# Mutating a minibinder against a Chryseobacterium DUF1801 protein

The target is a DUF1801 domain-containing protein from an unclassified Chryseobacterium.

Target sequence: MEQYNPFVDEYIEKSQEFAQPILAHIREVVHEVCPEIEEAIKWKFPTFMYKGKILCSMVSFKAYCSMGFWLHDDMKTIKNLETDVEKTNMFSLGKITKLEDLPSKPLLKKIILEAVELTEMGVKLKKASPSKVEIEVPDYFQKV

Starting binder: QEELSLEEIIRRALKAMMDVEIEEMLFTAEDLLSRMQQRNSNLTAEIVEALMDIIEEVLDEFEESGNEDKKEIKKELTKRFKKFLSQ

This is the structural model for those sequences.
């Protein structure tokens, strides 16, 4: 029910001075793209919830901010970003130290919109089996 | 079955946490565990919450004591994860 959560306000206010305009900008763009977005704090981080699912999260650390999308493996807009630096699950958009490190506002809107659309489609998707990757299976020894 | 055991899932989460700064550990673990749920049916939402709560508790304890030794954090997490799995 809370589209604007005061604990997210508090999180931004307590973040480092460099991070405050970054987090505020992310929050603004998320709400512009998805007016029905709801805000929560999960494991100490602002989390944007859509249709009962985590859409994305934002976090600030001492030296940088991060924005993560839970569906990033399925997001073409994320895969098309030119980030050659270490790609981890938590750094969907890279390390962000200033507003200019974020994708442009039009591109950021496209990224968020893709996540919204995938979330809506996910209601219809059966839980997908993992792709076939060779994984070592434990051997149960009997008489060999 | 190509699904990972909970023990292997936990080992991978712990490894990922050790590859980042302490302040990034909680976020890194949450991200990895959430993604692994999609491929591992034994990793239920309840289990993810329990694992994340353990991680948060350990990190809070180390922060309160001023201990920033990643080796000690790994040791304590390993101990608590083993206890969790034995239940």
């Amino acid at each position: 029910m809370e589209q604007y959560n005061p604990f997210v306000d508090e999180y931004i206010e307590k973040s480092q001075e460099f991070a405050q305009p970054i987090l505020a900008h992310i929050r603004e763009v998320v709400h512009e793209v998805c007016p029905e977005i709801e805000e929560a704090i999960k494991w100490k981080f602002p989390t944007f919830m859509y249709k009962g699912k985590i859409l994305c999260s934002m976090v600030s650390f001492k030296a940088y901010c991060s924005m993560g999308f839970w569906l990033h493996d399925d997001m073409k807009t994320i895969k098309n970003l030119e980030t050659d630096v270490e790609k981890t699950n938590m750094f969907s958009l890279g390390k962000i130290t200033k507003l200019e490190d974020l994708p442009s506002k039009p591109l950021l809107k496209k990224i968020i919109l893709e996540a919204v659309e995938l979330t809506e489609m996910g209601v219809k998707l059966k839980k997908a089996s993992p792709s076939k990757v060779e994984i070592e299976v434990p051997d149960y020894f009997q008489k060999v | 079955q190509e699904e990972l055991s909970l023990e292997e899932i936990i080992r991978r989460a712990l490894k990922a946490m050790m590859d980042v700064e302490i302040e990034e550990m909680l976020f890194t673990a949450e991200d990895l565990l959430s993604r692994m749920q999609q491929r591992n049916s034994n990793l239920t939402a309840e289990i993810v919450e329990a694992l994340m709560d353990i991680i948060e508790e350990v990190l809070d304890e180390f922060e309160e004591s001023g201990n920033e030794d990643k080796k000690e954090i790994k040791k304590e997490l390993t101990k608590r994860f083993k206890k969790f799995l034995s239940q």

All structures and changes in binding described here are computed; none has been measured.

## 1. E49R

Binder E49, in helix 3, packs against target W43, and E49R reverses its charge. The result is a poorer predicted binder, with no reliable pose. Arginine may be unwelcome near target K42 and K44, the lysines flanking that tryptophan.

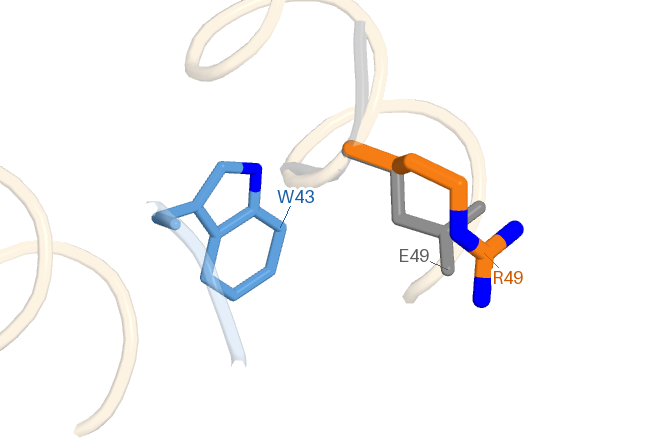
E49R on the incumbent's pose beside target W43, with the old side chain gray, the new one orange and target residues blue. In every panel, a dashed line is a polar contact in that particular model; only those that persist from model to model count as bonds in the text.

## 2. F27M

Binder F27, in helix 2, rests against target F45, V59, F61 and M90. With F27M, predicted binding is about the same. Methionine keeps F45, V59 and F61 and trades M90 for F91, suggesting that this greasy patch accepts a flexible hydrophobic chain as well as a ring.

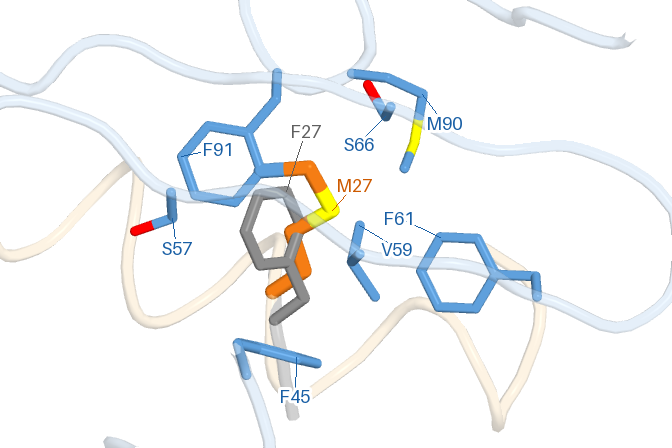
F27M among target F45, V59, F61, M90 and F91.

## 3. E24D

E24D shortens a helix 2 glutamate that packs on target F61 and Y64 and hydrogen-bonds to Y64. Predicted binding hardly changes. Aspartate makes no lasting contact, but the binder shifts, and its S34 and Q37 form hydrogen bonds with target N89, perhaps compensating.

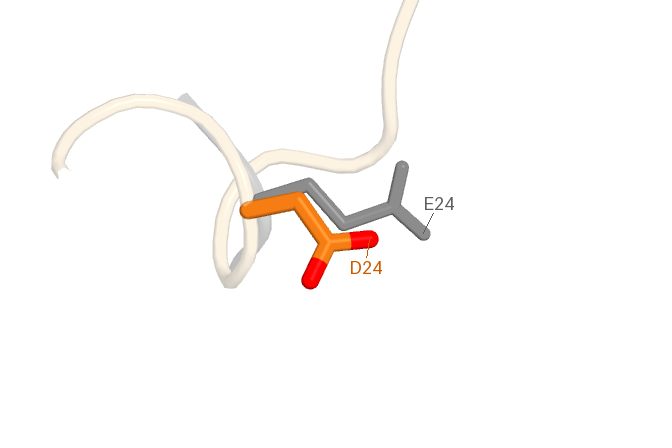
E24D with the old binder laid onto the new pose, and no target residue close enough to draw.

## 4. S34D

Binder S34, further along helix 2, lies against target W70. S34D yields a comparable predicted binder. In a shifted pose, aspartate leaves W70 and hydrogen-bonds to the backbone of target N89. Binder E49 gains a salt bridge to target K42 while binder D31 loses target M90, so gains and losses may cancel.

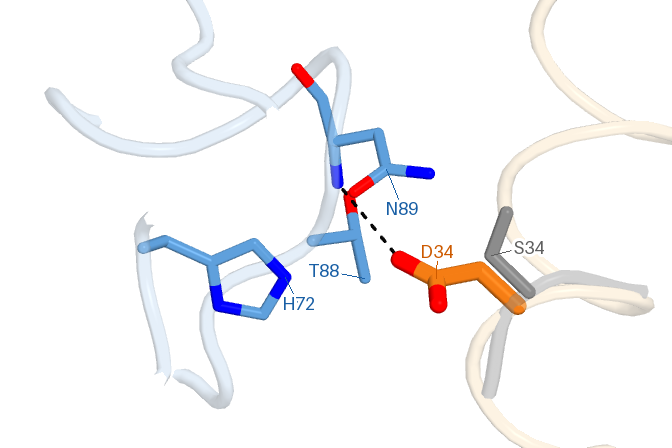
S34D near target H72, T88 and N89, with the old binder laid onto the new pose.

## 5. L26D

Binder L26, in helix 2, nestles against target W43, K44 and F45. L26D makes a far poorer predicted binder, and no dependable pose emerges. Burying a carboxylate against aromatic rings is probably too costly, even with a lysine nearby.

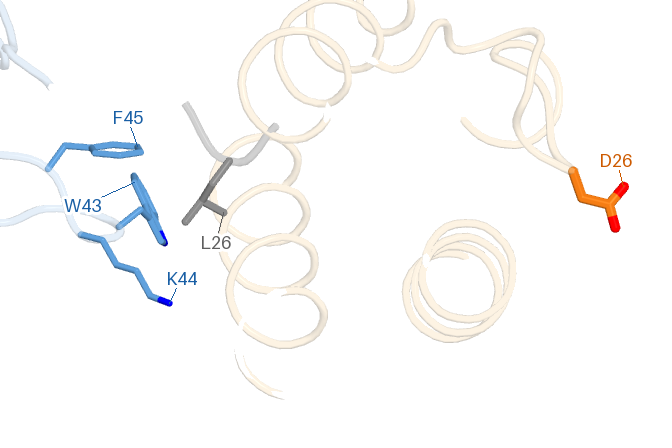
L26D on the incumbent's pose, beside target W43, K44 and F45.

## 6. L26W

L26W puts a large ring system in place of the same leucine against target W43, K44 and F45. This too is a far poorer predicted binder, with an uncertain placement. Since both aspartate and tryptophan fare badly, the site seems to need moderate size as well as hydrophobicity.

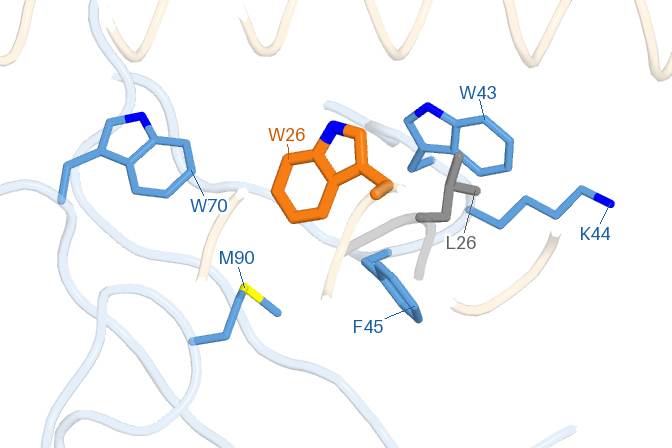
L26W with target W43, K44, F45, W70 and M90.

## 7. E56I

Binder E56, in helix 3, lies against target K44, and E56I removes its charge. The design is a much poorer predicted binder and finds no convincing pose. An acid probably complements the lysine in a way that a branched hydrocarbon cannot.

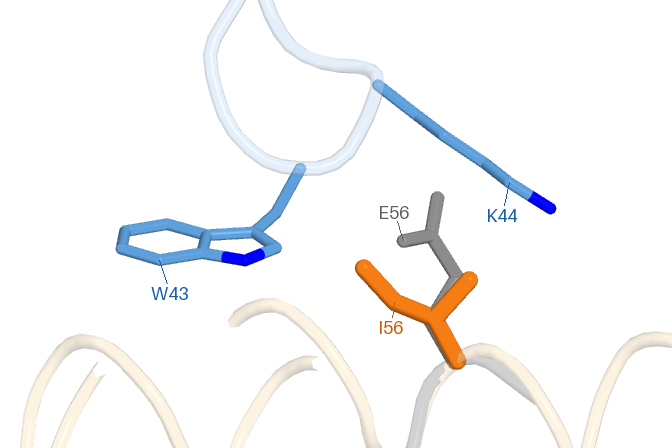
E56I on the incumbent's pose, near target W43 and K44.

## 8. M52A

M52A trims a helix 3 methionine that touches target W43. Predicted binding stays roughly level. Alanine still reaches W43, and as the pose shifts, binder V48 meets the ring and binder E49 leaves it. The helix apparently has more than one way to cover this tryptophan.

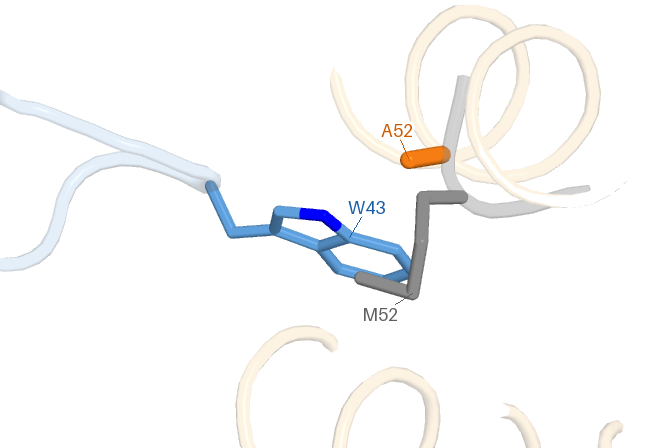
M52A next to target W43.

## 9. E24K

E24K reverses the charge of the binder glutamate that contacts target F61 and Y64. The prediction is much like the incumbent's. Lysine finds no steady partner, and the binder moves, its E30 taking over target M90 from its D31. In this background the negative charge seems dispensable.

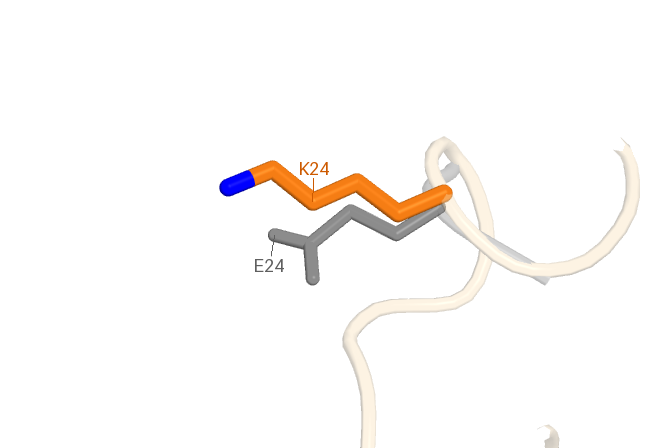
E24K with the old binder laid onto the new pose, and no target residue within drawing range.

## 10. E24S

E24S puts a small polar residue at the same binder position, by target F61 and Y64. It is neither a better nor a poorer predicted binder. Serine loses both contacts, and binder S34 and Q37 again hydrogen-bond to target N89, which may offset the loss.

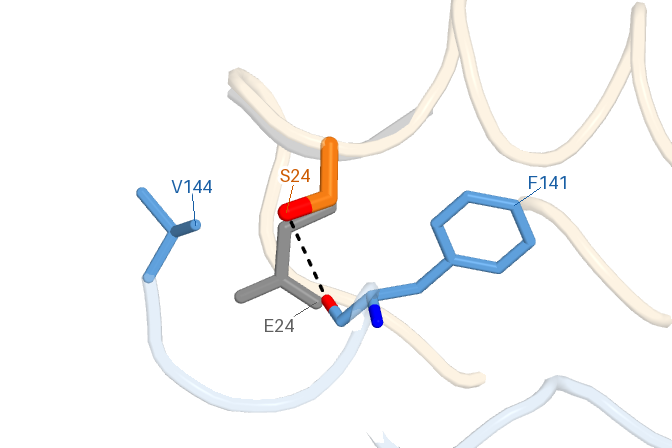
E24S with target F141 and V144, the old binder laid onto the new pose.

## 11. E24F

E24F offers target F61 and Y64 an aromatic ring in place of the binder's glutamate. A poorer predicted binder results, without a trustworthy pose. The ring cannot keep the hydrogen bond, and may be harder to accommodate than the polar replacements.

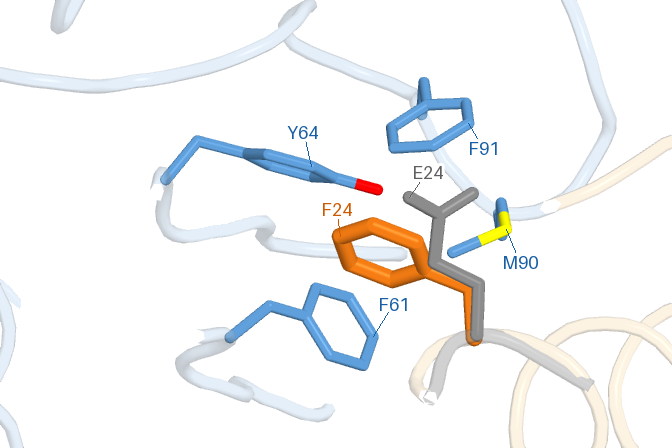
E24F on the incumbent's pose, near target F61, Y64, M90 and F91.

## 12. S34A

S34A removes the hydroxyl from the binder serine touching target W70. This is a far better predicted binder, and it becomes the incumbent. Alanine stays on W70 while the pose shifts: binder F27 leaves target M90 and gains S57, binder D31 loses its hydrogen bond to M90, and binder E56 forms a salt bridge with target K44. A methyl group probably suits the ring better than a hydroxyl, and alanine also favors helices.

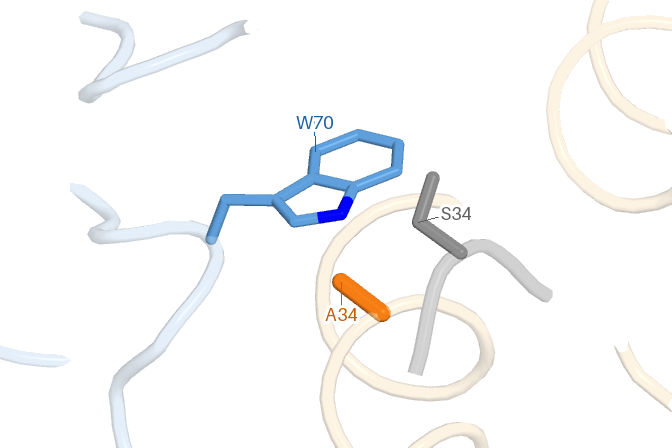
S34A against target W70.

## 13. E24D

E24D is now tried with A34 in place, where binder E24 still packs on target F61 and Y64 and hydrogen-bonds to Y64. This time it gives a far poorer predicted binder, with no settled pose. One possibility is that the incumbent's new seating depends on glutamate's reach. A mutation's effect can change with its background.

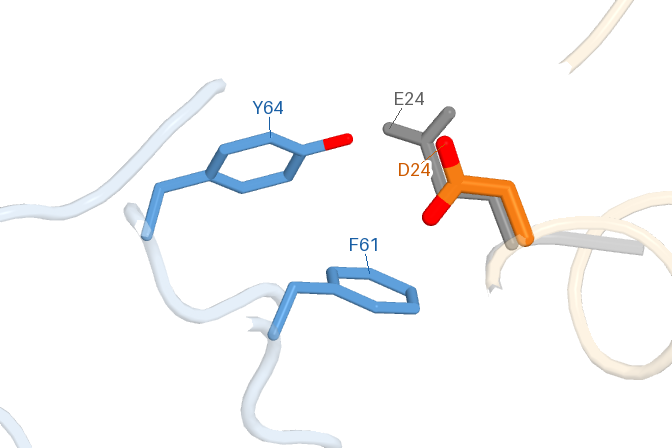
E24D near target F61 and Y64.

## 14. E24R

E24R swaps that glutamate, beside target F61 and Y64, for a long, positive side chain. Again the design is a much poorer predicted binder. Arginine keeps F61 and the Y64 hydrogen bond and adds target M90, so local contacts do not explain the drop. It may stem from losses elsewhere: binder F27 leaves target S57, and the salt bridge from binder E56 to target K44 breaks.

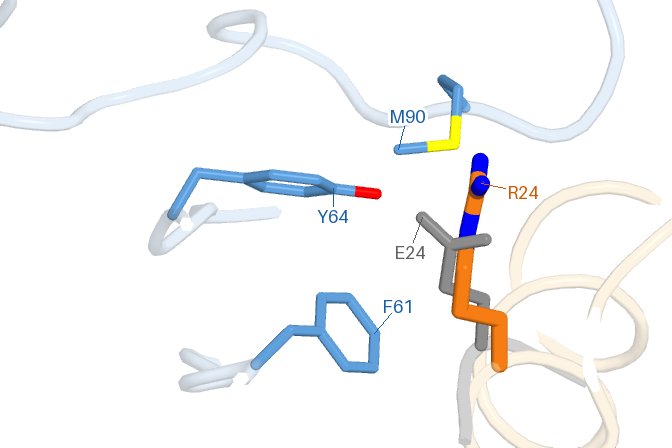
E24R with target F61, Y64 and M90.

## 15. A34I

A34I enlarges the binder alanine resting on target W70. The variant is a poorer predicted binder than the incumbent. Isoleucine still touches W70, but binder E30 no longer does, suggesting that the added bulk props the helix away from the ring.

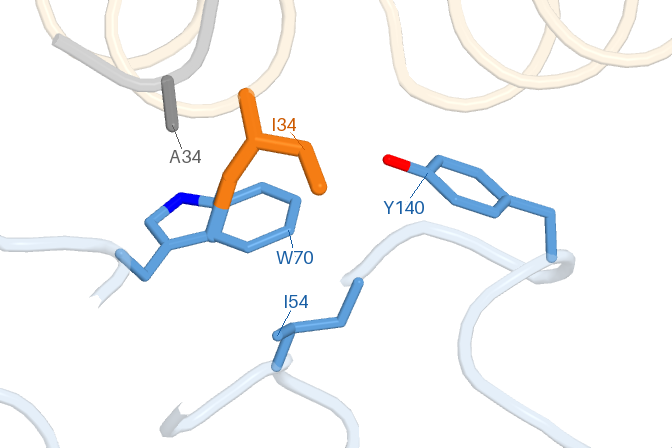
A34I near target I54, W70 and Y140.

## 16. E30W

Binder E30, in helix 2, packs on target W43 and W70 and hydrogen-bonds to target S57. E30W produces a far better predicted binder, the new incumbent, carrying both A34 and W30. Tryptophan spreads across target W43, F45, S57, G68, F69 and W70. It probably fills a largely nonpolar hollow, left open by the small G68, that glutamate suits poorly.

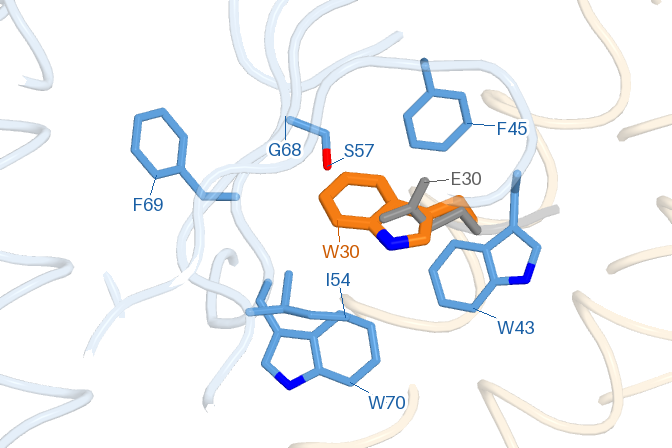
E30W among target W43, F45, I54, S57, G68, F69 and W70.

## 17. Q37M

Binder Q37, in helix 2, leans on target W70, and Q37M makes it nonpolar. The outcome is a far poorer predicted binder. Methionine keeps W70, and binder R35 gains a hydrogen bond to target H72, but binder F27 loses target S57 and binder D31 loses target F91. The helix may sit less well, though these changes hardly explain so large a drop.

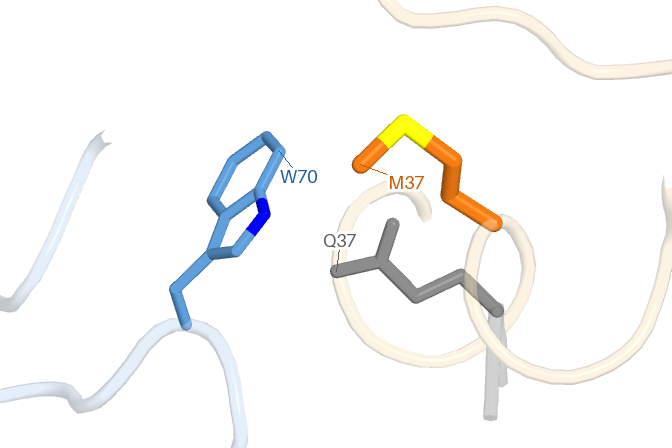
Q37M beside target W70.

## 18. W30S

W30S shrinks the binder tryptophan that spans target W43, F45, S57, G68, F69 and W70. It gives a poorer predicted binder. Serine only grazes W43, F45 and W70, supporting the idea that this hollow needs filling.

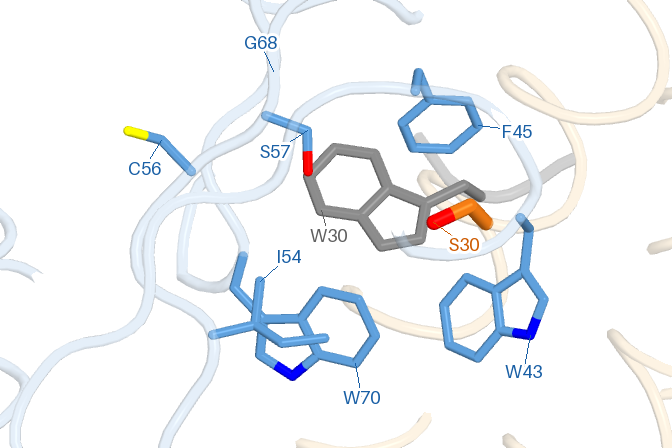
W30S with target W43, F45, I54, C56, S57, G68 and W70.

## The resulting design and what the target favors

The best overall is design 16, which combines S34A and E30W. It is a far better predicted binder than the start, with a confidently modelled interface.

Final binder: QEELSLEEIIRRALKAMMDVEIEEMLFTAWDLLARMQQRNSNLTAEIVEALMDIIEEVLDEFEESGNEDKKEIKKELTKRFKKFLSQ

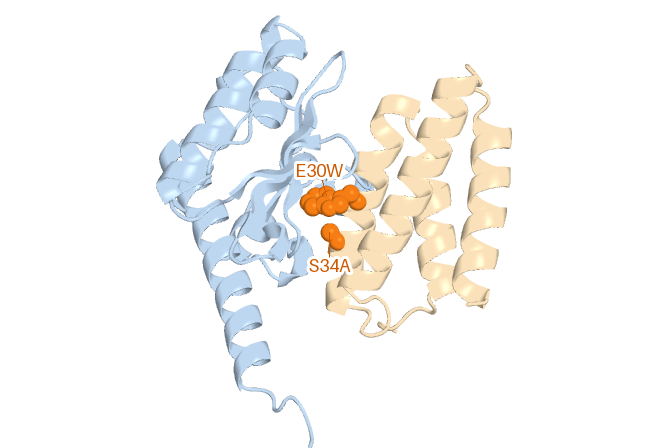
The final complex, with the target pale blue, the binder pale orange and the mutated side chains as orange spheres.

The predictions favor a helix 2 whose side chains match the target's aromatic surface in size as well as chemistry. Binder position 30 does best with tryptophan, bridging target W43 and W70, and position 34 with a small alanine against W70. Position 26 favors leucine beside target W43 and K44. Position 27 needs no ring in the starting background, where methionine also serves against target F45 and V59.

Around this core, the predictions favor keeping polar residues: binder E24 at target F61 and Y64, especially once A34 is present, and binder Q37 at target W70. In helix 3, they favor glutamate at 49 by target W43 and at 56 by target K44, which also pairs with binder D60. Position 52 tolerates alanine in the starting design.

The changes to avoid in the binder are aspartate or tryptophan at 26, shrinking 30 to serine, enlarging 34 to isoleucine, and arginine at 49. Added hydrophobicity is no general remedy either: phenylalanine at 24, methionine at 37 and isoleucine at 56 all weaken predicted binding.